# Designing a minibinder against a Holosalinivirus single-strand binding protein

The most distinctive residue of this site is the phenylalanine at the very end of the target, a Holosalinivirus single-strand binding protein, where it caps an acidic tail.

Target sequence: MGSLNKAQIIGNLGEDPQLRQTGGGDSVCNMSVATNESYTRDDGTEVQNTEWHDVVAWGRLGEICTEYLSKGSSLYVEGKIVTNKYTDSDGIERYSTEIKAQEVTFLGGNDSGAPRGDGAPTSQSASAGGGGPDDGRKPGEDFEPDDELPF

Starting binder, 71 residues in three helices: SYMYLMRRKRRALRALERILEEYARKDKSEEDYRLFKLAINIPKYKVRKAKNMRELERVVRMIRRFLRRNR

Computed backbone of the complex, before any changes:
Amino acid sequence: MGSLNKAQIIGNLGEDPQLRQTGGGDSVCNMSVATNESYTRDDGTEVQNTEWHDVVAWGRLGEICTEYLSKGSSLYVEGKIVTNKYTDSDGIERYSTEIKAQEVTFLGGNDSGAPRGDGAPTSQSASAGGGGPDDGRKPGEDFEPDDELPF
Amino acid sequence: SYMYLMRRKRRALRALERILEEYARKDKSEEDYRLFKLAINIPKYKVRKAKNMRELERVVRMIRRFLRRNR
């Protein structure tokens, strides 16, 4: 018989991701993800429960999450449940349960802008200002100087 | 101006798509591609949502930093 250890959540970051380095030089990103659920009681009352999940992303995934995500970001997280034992500053043994992320998908920021329909790409281009090359050295290039990217 | 902002957004989005397409053609693992795709798609969303040139430039700086580290 095999086993399965998988957790899947969709929620929002309660704070900016926190990146740290281990003694071995590995990157570790800690995130707190809130999931909300609601149900309606028989009397019509709405009940909303919020559950907080500790999510840890290692390595390059953690670095990407830290670089791009922020408080309020909406994300899908898939990973495995890990419980760690530690001793707190009072000498008491504690347990912390976390999700070790294996996949993260960004679902949106804390922006509340409505999605636009398909029919409104802003592809109407006006000519770039400047006409000819400003510095005279690279005709036809349409990028900012000193950039590693062509924007 | 609004027209300048929209032109810069369009340019940024096309550049990000080209970068992702070029990465997809490399001999990379599925996990490497998935991670790179995540790193590109978040800035694409932020470019679309930028309300002014200041916000857009902040996103562009984030992209440049990422690409410098991952060349």
């Amino acid at each position: 018989m095999g086993s399965l250890n998988k957790a899947q959540i969709i929620g929002n970051l309660g704070e900016d991701p926190q990146l740290r380095q281990t003694g071995g030089g590995d990157s570790v990103c800690n995130m707190s993800v809130a999931t909300n659920e609601s149900y309606t009681r028989d009397d019509g009352t709405e009940v909303q429960n919020t559950e907080w999940h500790d999510v840890v992303a290692w390595g390059r995934l953690g670095e990407i999450c830290t670089e791009y995500l922020s408080k309020g970001s909406s994300l899908y997280v898939e990973g495995k449940i890990v419980t760690n034992k530690y001793t707190d500053s009072d000498g008491i043994e504690r347990y912390s349960t976390e999700i070790k992320a294996q996949e993260v998908t960004f679902l949106g920021g804390n922006d509340s802008g409505a999605p636009r329909g398909d029919g409104a790409p802003t592809s109407q281009s006006a000519s770039a200002g400047g006409g000819g090359p400003d510095d005279g050295r690279k005709p036809g290039e349409d990028f900012e100087p000193d950039d590693e990217l062509p924007f | 101006s609004y027209m300048y902002l929209m032109r810069r957004k369009r340019r940024a989005l096309r550049a990000l798509e080209r970068i992702l397409e070029e990465y997809a053609r490399k001999d990379k693992s599925e996990e490497d591609y998935r991670l790179f795709k995540l790193a590109i798609n978040i800035p694409k969303y932020k470019v679309r949502k930028a309300k002014n040139m200041r916000e857009l430039e902040r996103v562009v700086r984030m992209i440049r930093r990422f690409l410098r580290r991952n060349r």

All structures and effects here came from computational prediction, and none was confirmed by experiment.

At the start, binder helices 1 and 3 held the target's tail at L149, P150 and F151. Helices 2 and 3 covered a patch on the target's folded core that included L61, I64, Y68 and F106. Each mutant was built on and compared with the template, meaning the best design up to that point.

## 1. Position 35

According to the prediction, L to N at position 35 made the binder worse at holding the target. The leucine, in helix 2, had rested against target L61 and I64, and the mutant had no reliable pose. Putting a polar amide there probably cost hydrophobic contact that the starting design needed.

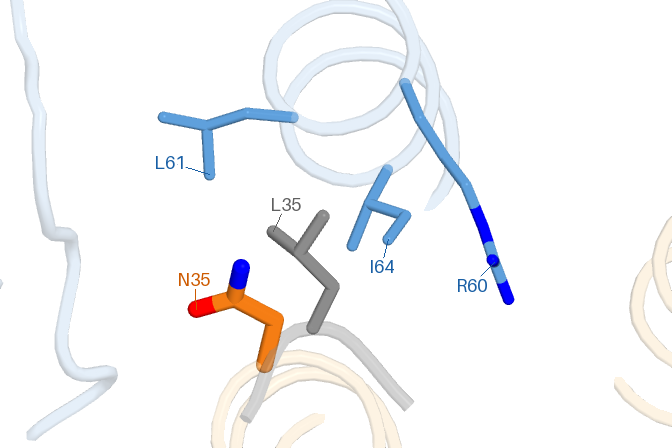
L to N at position 35 near target R60, L61 and I64, with the old side chain gray, the new one orange and target residues blue. These views use one predicted model apiece and draw its polar contacts as dashes; the description keeps to bonds found in a majority of the models.

## 2. Positions 7, 35 and 54

With R to M at position 7, L to N at 35 and R to E at 54, predicted binding got worse. Neither arginine had touched the target consistently, and again no dependable pose emerged. The added substitutions did not make up for losing L35.

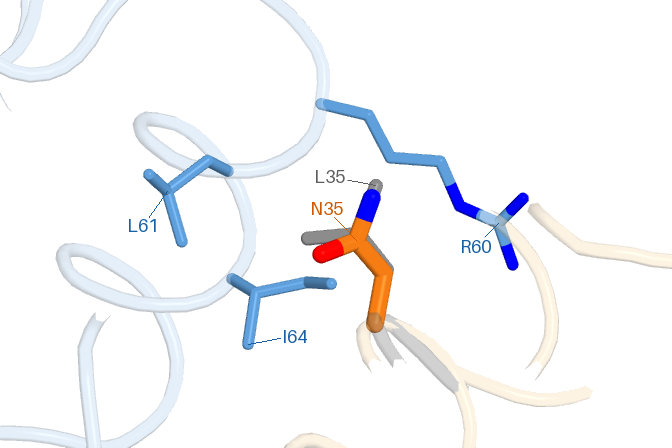
L to N at position 35, overlaid on the template's pose near target R60, L61 and I64.

## 3. Position 6

With M to E at position 6 included, the binder was expected to track the template closely. The pose moved, but neither side chain at this helix 1 position kept a target contact, which probably left room for a charge.

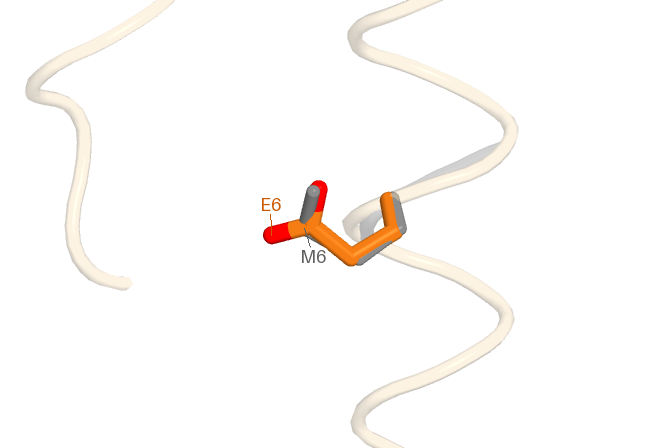
M to E at position 6, with no target residue near enough to draw.

## 4. Positions 32, 38 and 64

The mutant with D to F at position 32, L to I at 38 and R to K at 64 was a worse predicted binder than the template. Binder L38 had lain against target I64 and V104, binder R64 against L149, and D32 had no lasting partner. Even conservative swaps change shape and reach, but without a trustworthy pose the cause stayed unclear.

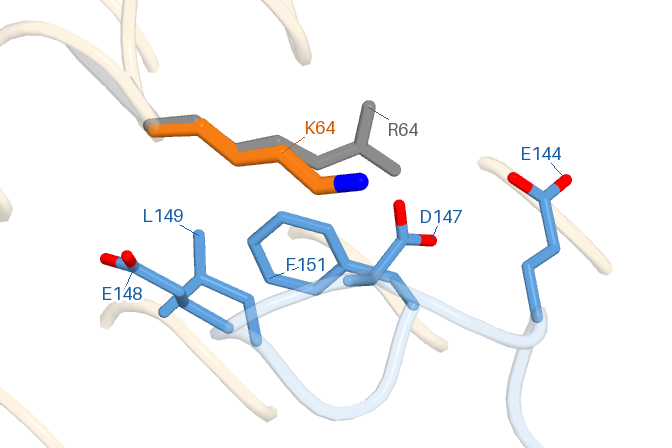
R to K at position 64, overlaid on the template's pose near target E148, L149 and F151.

## 5. Positions 11, 57 and 71

R to V at position 11, E to R at 57 and R to M at 71 together loosened the binder's predicted hold. Only R11 had reached the target, grazing P150 and F151. The mutant could not be placed with confidence, and such faint contacts did not explain the loss.

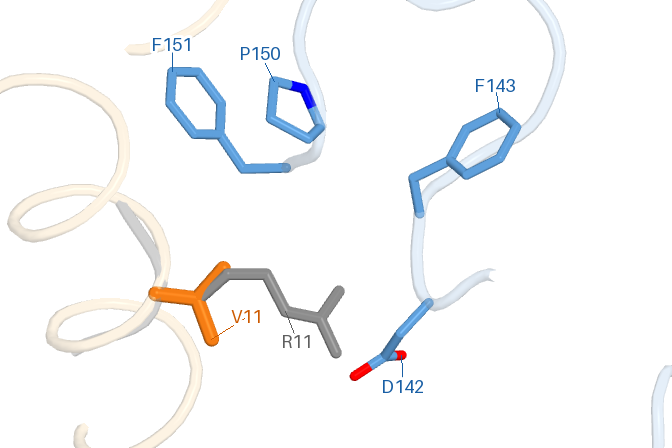
R to V at position 11, overlaid on the template's pose near target P150 and F151.

## 6. Positions 11, 15 and 34

When it came to R to I at position 11, A to E at 15 and R to Y at 34, modelled binding got worse, and the pose was uncertain. R11 had only brushed the tail, and R34 target Q102 and E103. A15 had sat against P150 and F151, so a larger, negative side chain beside the acidic tail was a plausible culprit, though it was not tested alone.

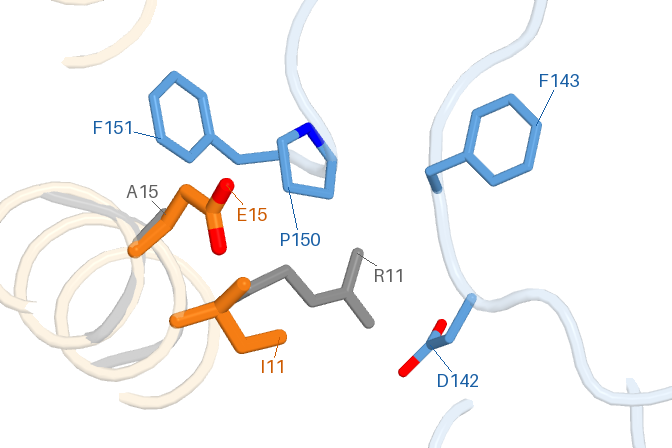
R to I at position 11 and A to E at 15, overlaid on the template's pose near target P150 and F151.

## 7. Positions 7, 35 and 43

With R to M at position 7, L to N at 35 and P to F at 43, the binder was predicted to outbind the template by a large margin. M7 stayed off the interface, N35 kept target L61 but not I64, and F43 took over the proline's contact with Y68. As the pose shifted, binder L16 and I19 reached F151 and L38 reached F106, while binder A39 left target I64 and I63 left L149.

Mutant 2 shared the first two substitutions, so F43 was the likeliest contributor, although that mutant also differed at position 54. Removing a proline could have steadied helix 2 while offering Y68 an aromatic partner. All three substitutions were carried into the new template.

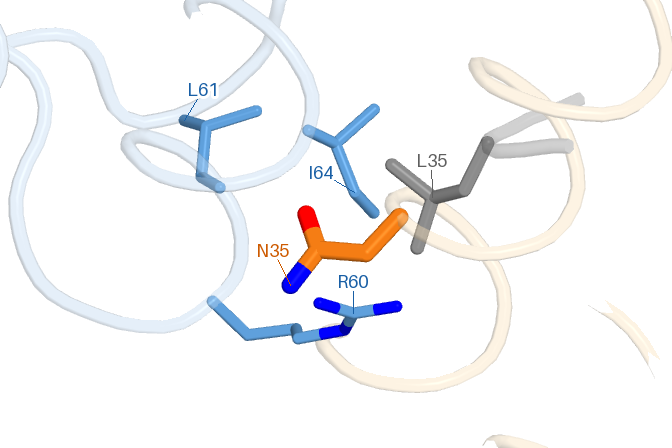
L to N at position 35, beside target R60, L61 and I64.

## 8. Position 70

The mutant with N to D at position 70 was a better predicted binder than the template. At the end of helix 3, a hydrogen bond to target R60 became a salt bridge, and that charge pairing probably drove the gain. Binder R69 also switched its salt bridge from E67 to E63, K46 settled against Y68, and Y45 lost G108 and its hydrogen bond to the G109 backbone. This mutant became the template.

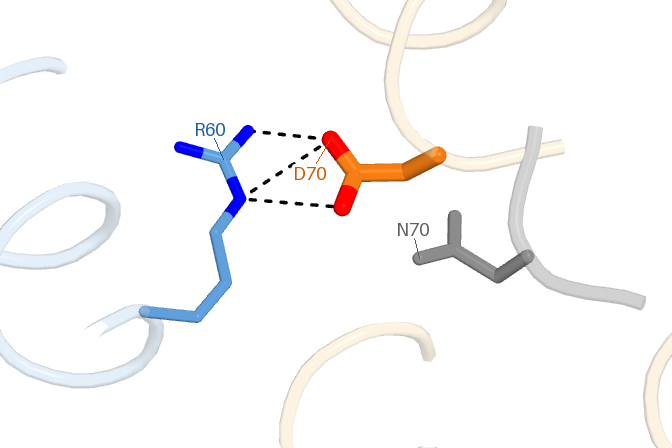
N to D at position 70, beside target R60.

## 9. Position 14

According to the prediction, R to E at position 14 made the binder no better or worse at holding the target. The arginine in helix 1 had only skimmed target D146, and the glutamate found no partner, so there was apparently little to lose.

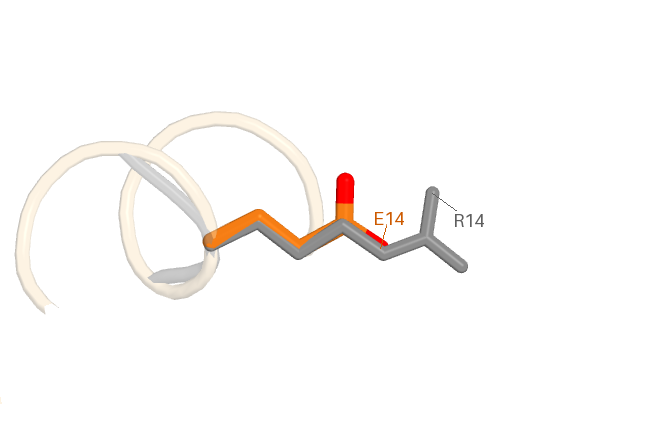
R to E at position 14, with no target residue near enough to draw.

## 10. Positions 6, 12 and 35

With M to K at position 6, A to W at 12 and N to W at 35, predicted binding got worse. K6 stayed clear of the target, while W35 spread over R60, L61 and I64. A12 had touched F151, but W12 met P145 and L149 instead, and L16 lost F151 too. The bulky rings may have displaced the tail despite adding contacts.

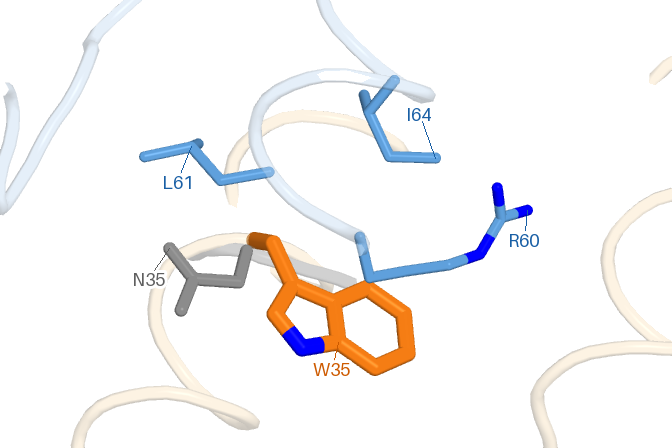
N to W at position 35, beside target R60, L61 and I64.

## 11. Positions 11, 13 and 65

Carrying R to K at position 11, L to P at 13 and R to E at 65, the binder was expected to roughly match the template. R11 had contacted target P145 and hydrogen-bonded to its backbone, whereas K11 merely grazed D146. E65 gave up the salt bridge to E67, and position 13 stayed off the interface. Those polar links seemed dispensable, or were offset by Y45 regaining G108 and its bond to G109.

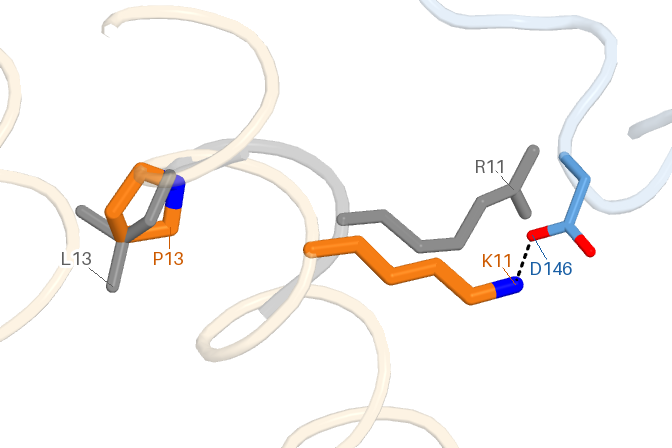
R to K at position 11 and L to P at 13, with target D146.

## 12. Position 16

The mutant with L to E at position 16 was about as good a predicted binder as the template. The leucine's contact with target F151 disappeared, as did K46's with Y68, while R11 picked up P150. Other binder residues around F151 probably covered for the leucine.

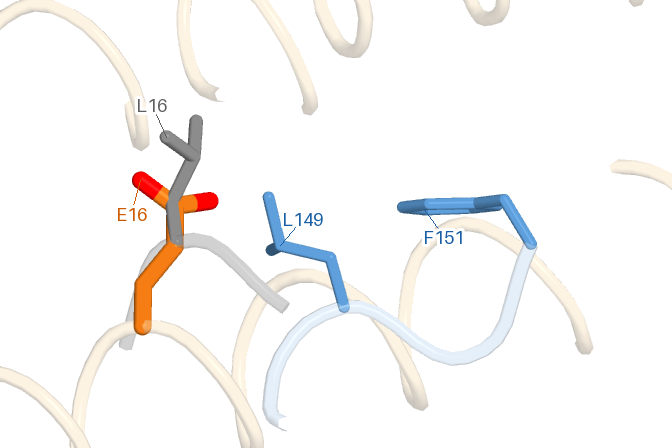
L to E at position 16, near target L149 and F151.

## 13. Position 16

L to M at position 16 left the predicted hold on the target essentially unchanged. Methionine kept the hydrophobic contact with F151, and Y45 recovered its bond to the G109 backbone. Together with the glutamate result, this suggested a forgiving position.

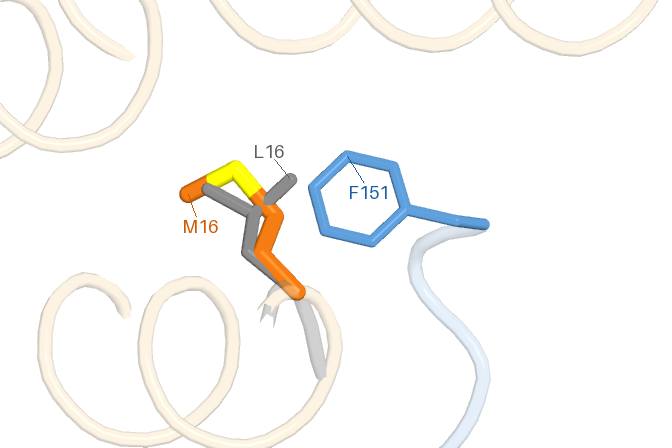
L to M at position 16, beside target F151.

## 14. Positions 62, 63 and 66

When it came to M to L at position 62, I to M at 63 and F to Y at 66, all in helix 3, modelled binding got far worse. L62 hardly reached target Y68, which M62 had packed against. M63 retained F151 and Y66 retained I64 and Y68, but L16 and I19 lost F151 and K46 lost Y68. Packing around both target aromatics seemed to suffer, with no single substitution identifiable as the cause.

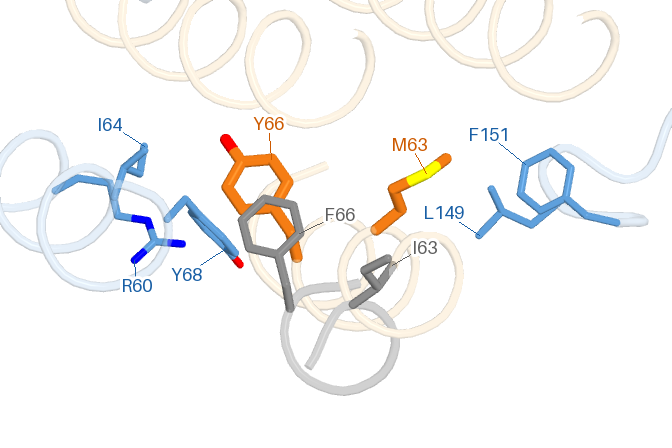
F to Y at position 66 and I to M at 63, with target I64, Y68 and F151.

## 15. Positions 6, 16 and 38

With M to W at position 6, L to I at 16 and L to S at 38, the binder was predicted to fall far short of the template. W6 made no lasting contact and I16 kept F151. L38 had spanned target I64, V104, T105 and F106, whereas serine offered only a hydrogen bond to the V104 backbone. Binder K46 also lost Y68, and K49 its salt bridge to D111. Since positions 6 and 16 had tolerated other changes, the lost leucine packing was the likeliest cause.

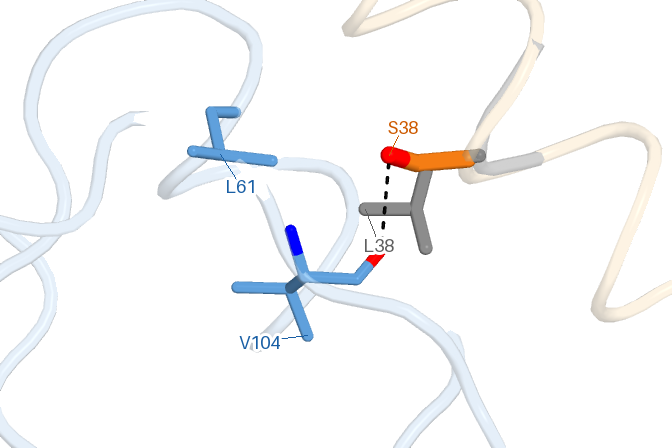
L to S at position 38, near target L61 and V104.

## 16. Positions 11, 41 and 63

The mutant with R to E at position 11, N to K at 41 and I to M at 63 was a worse predicted binder than the template. Position 11 moved from target P145 to P150, 41 from the edge of F106 to T105, and 63 from F151 to L149. Binder A12, A15 and L16 all lost F151, which met R8 and M53 instead. Charge repulsion from E11 or the reshaped position 63 may have unseated the tail.

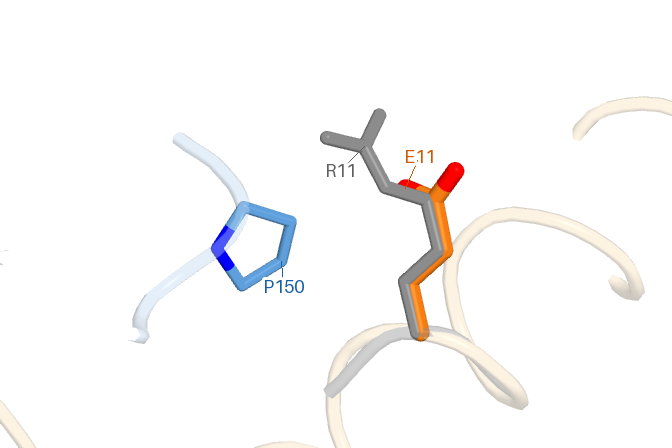
R to E at position 11, beside target P150.

## 17. Positions 10, 45 and 66

According to the prediction, R to V at position 10, Y to W at 45 and F to W at 66 made the binder far worse at holding the target. Position 10 remained off the interface, and W45 added G108 to the tyrosine's contacts with F106 and G109. W66 kept Y68 but lost target I64, while the K46–Y68 and K49–D111 contacts broke. The larger rings may have fitted the core poorly.

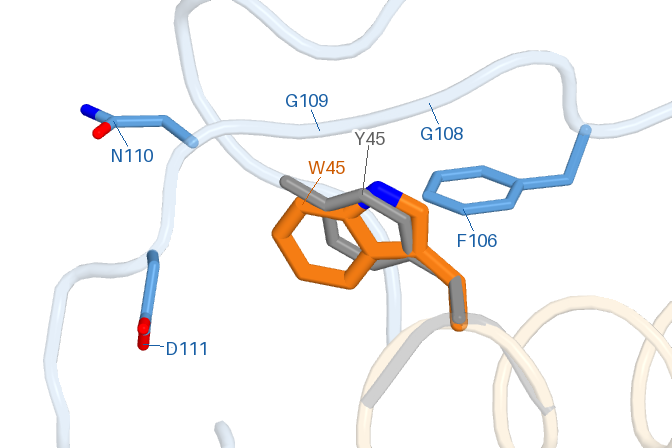
Y to W at position 45, with target F106, G108, G109 and D111.

## 18. Positions 11, 15 and 38

With R to H at position 11, A to L at 15 and L to V at 38, predicted binding got far worse. H11 lost target P145, and L15 kept F151 but not P150. V38 only grazed L61, I64 and V104, losing T105 and F106. Valine was probably too short for this patch, although crowding at position 15 could have contributed.

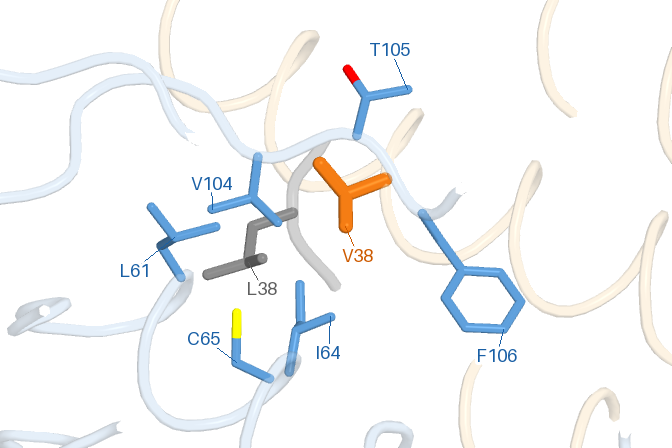
L to V at position 38, with target L61, I64, V104 and F106.

## What the target wants

The best design was mutant 8, which carried M7, N35, F43 and D70. It was predicted to bind far better than the starting design, with a confidently modelled interface.

Final sequence: SYMYLMMRKRRALRALERILEEYARKDKSEEDYRNFKLAINIFKYKVRKAKNMRELERVVRMIRRFLRRDR

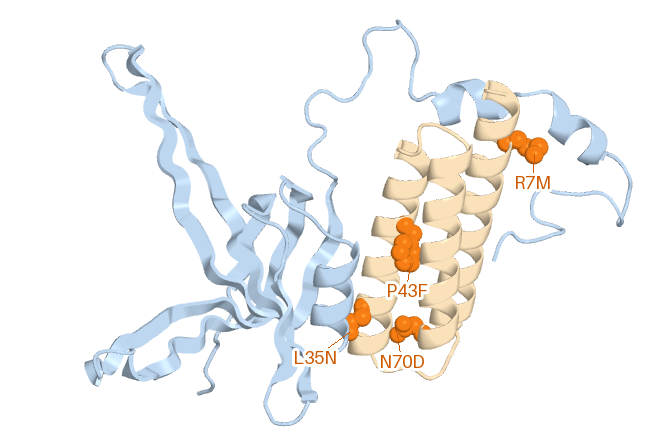
The final complex, with the target pale blue, the binder pale orange and side chains that differ from the start as orange spheres.

On the target's core, the predictions favored leucine at binder position 38 against I64, V104 and F106, with I42, F43, M62 and F66 around Y68 and Y45 on F106. At the edge, they favored aspartate at 70 opposite target R60, the only gain isolated to one substitution. For the tail, they favored small A12 and A15, with hydrophobic I19, V60, I63 and L67 around F151. Binder positions 6, 14 and 16 tolerated change.

The predictions argued against replacing L38 or F66, enlarging A12 or A15, and putting methionine at 63, though each was tested only alongside other substitutions. Asparagine at 35 was favored only in designs that also had F43.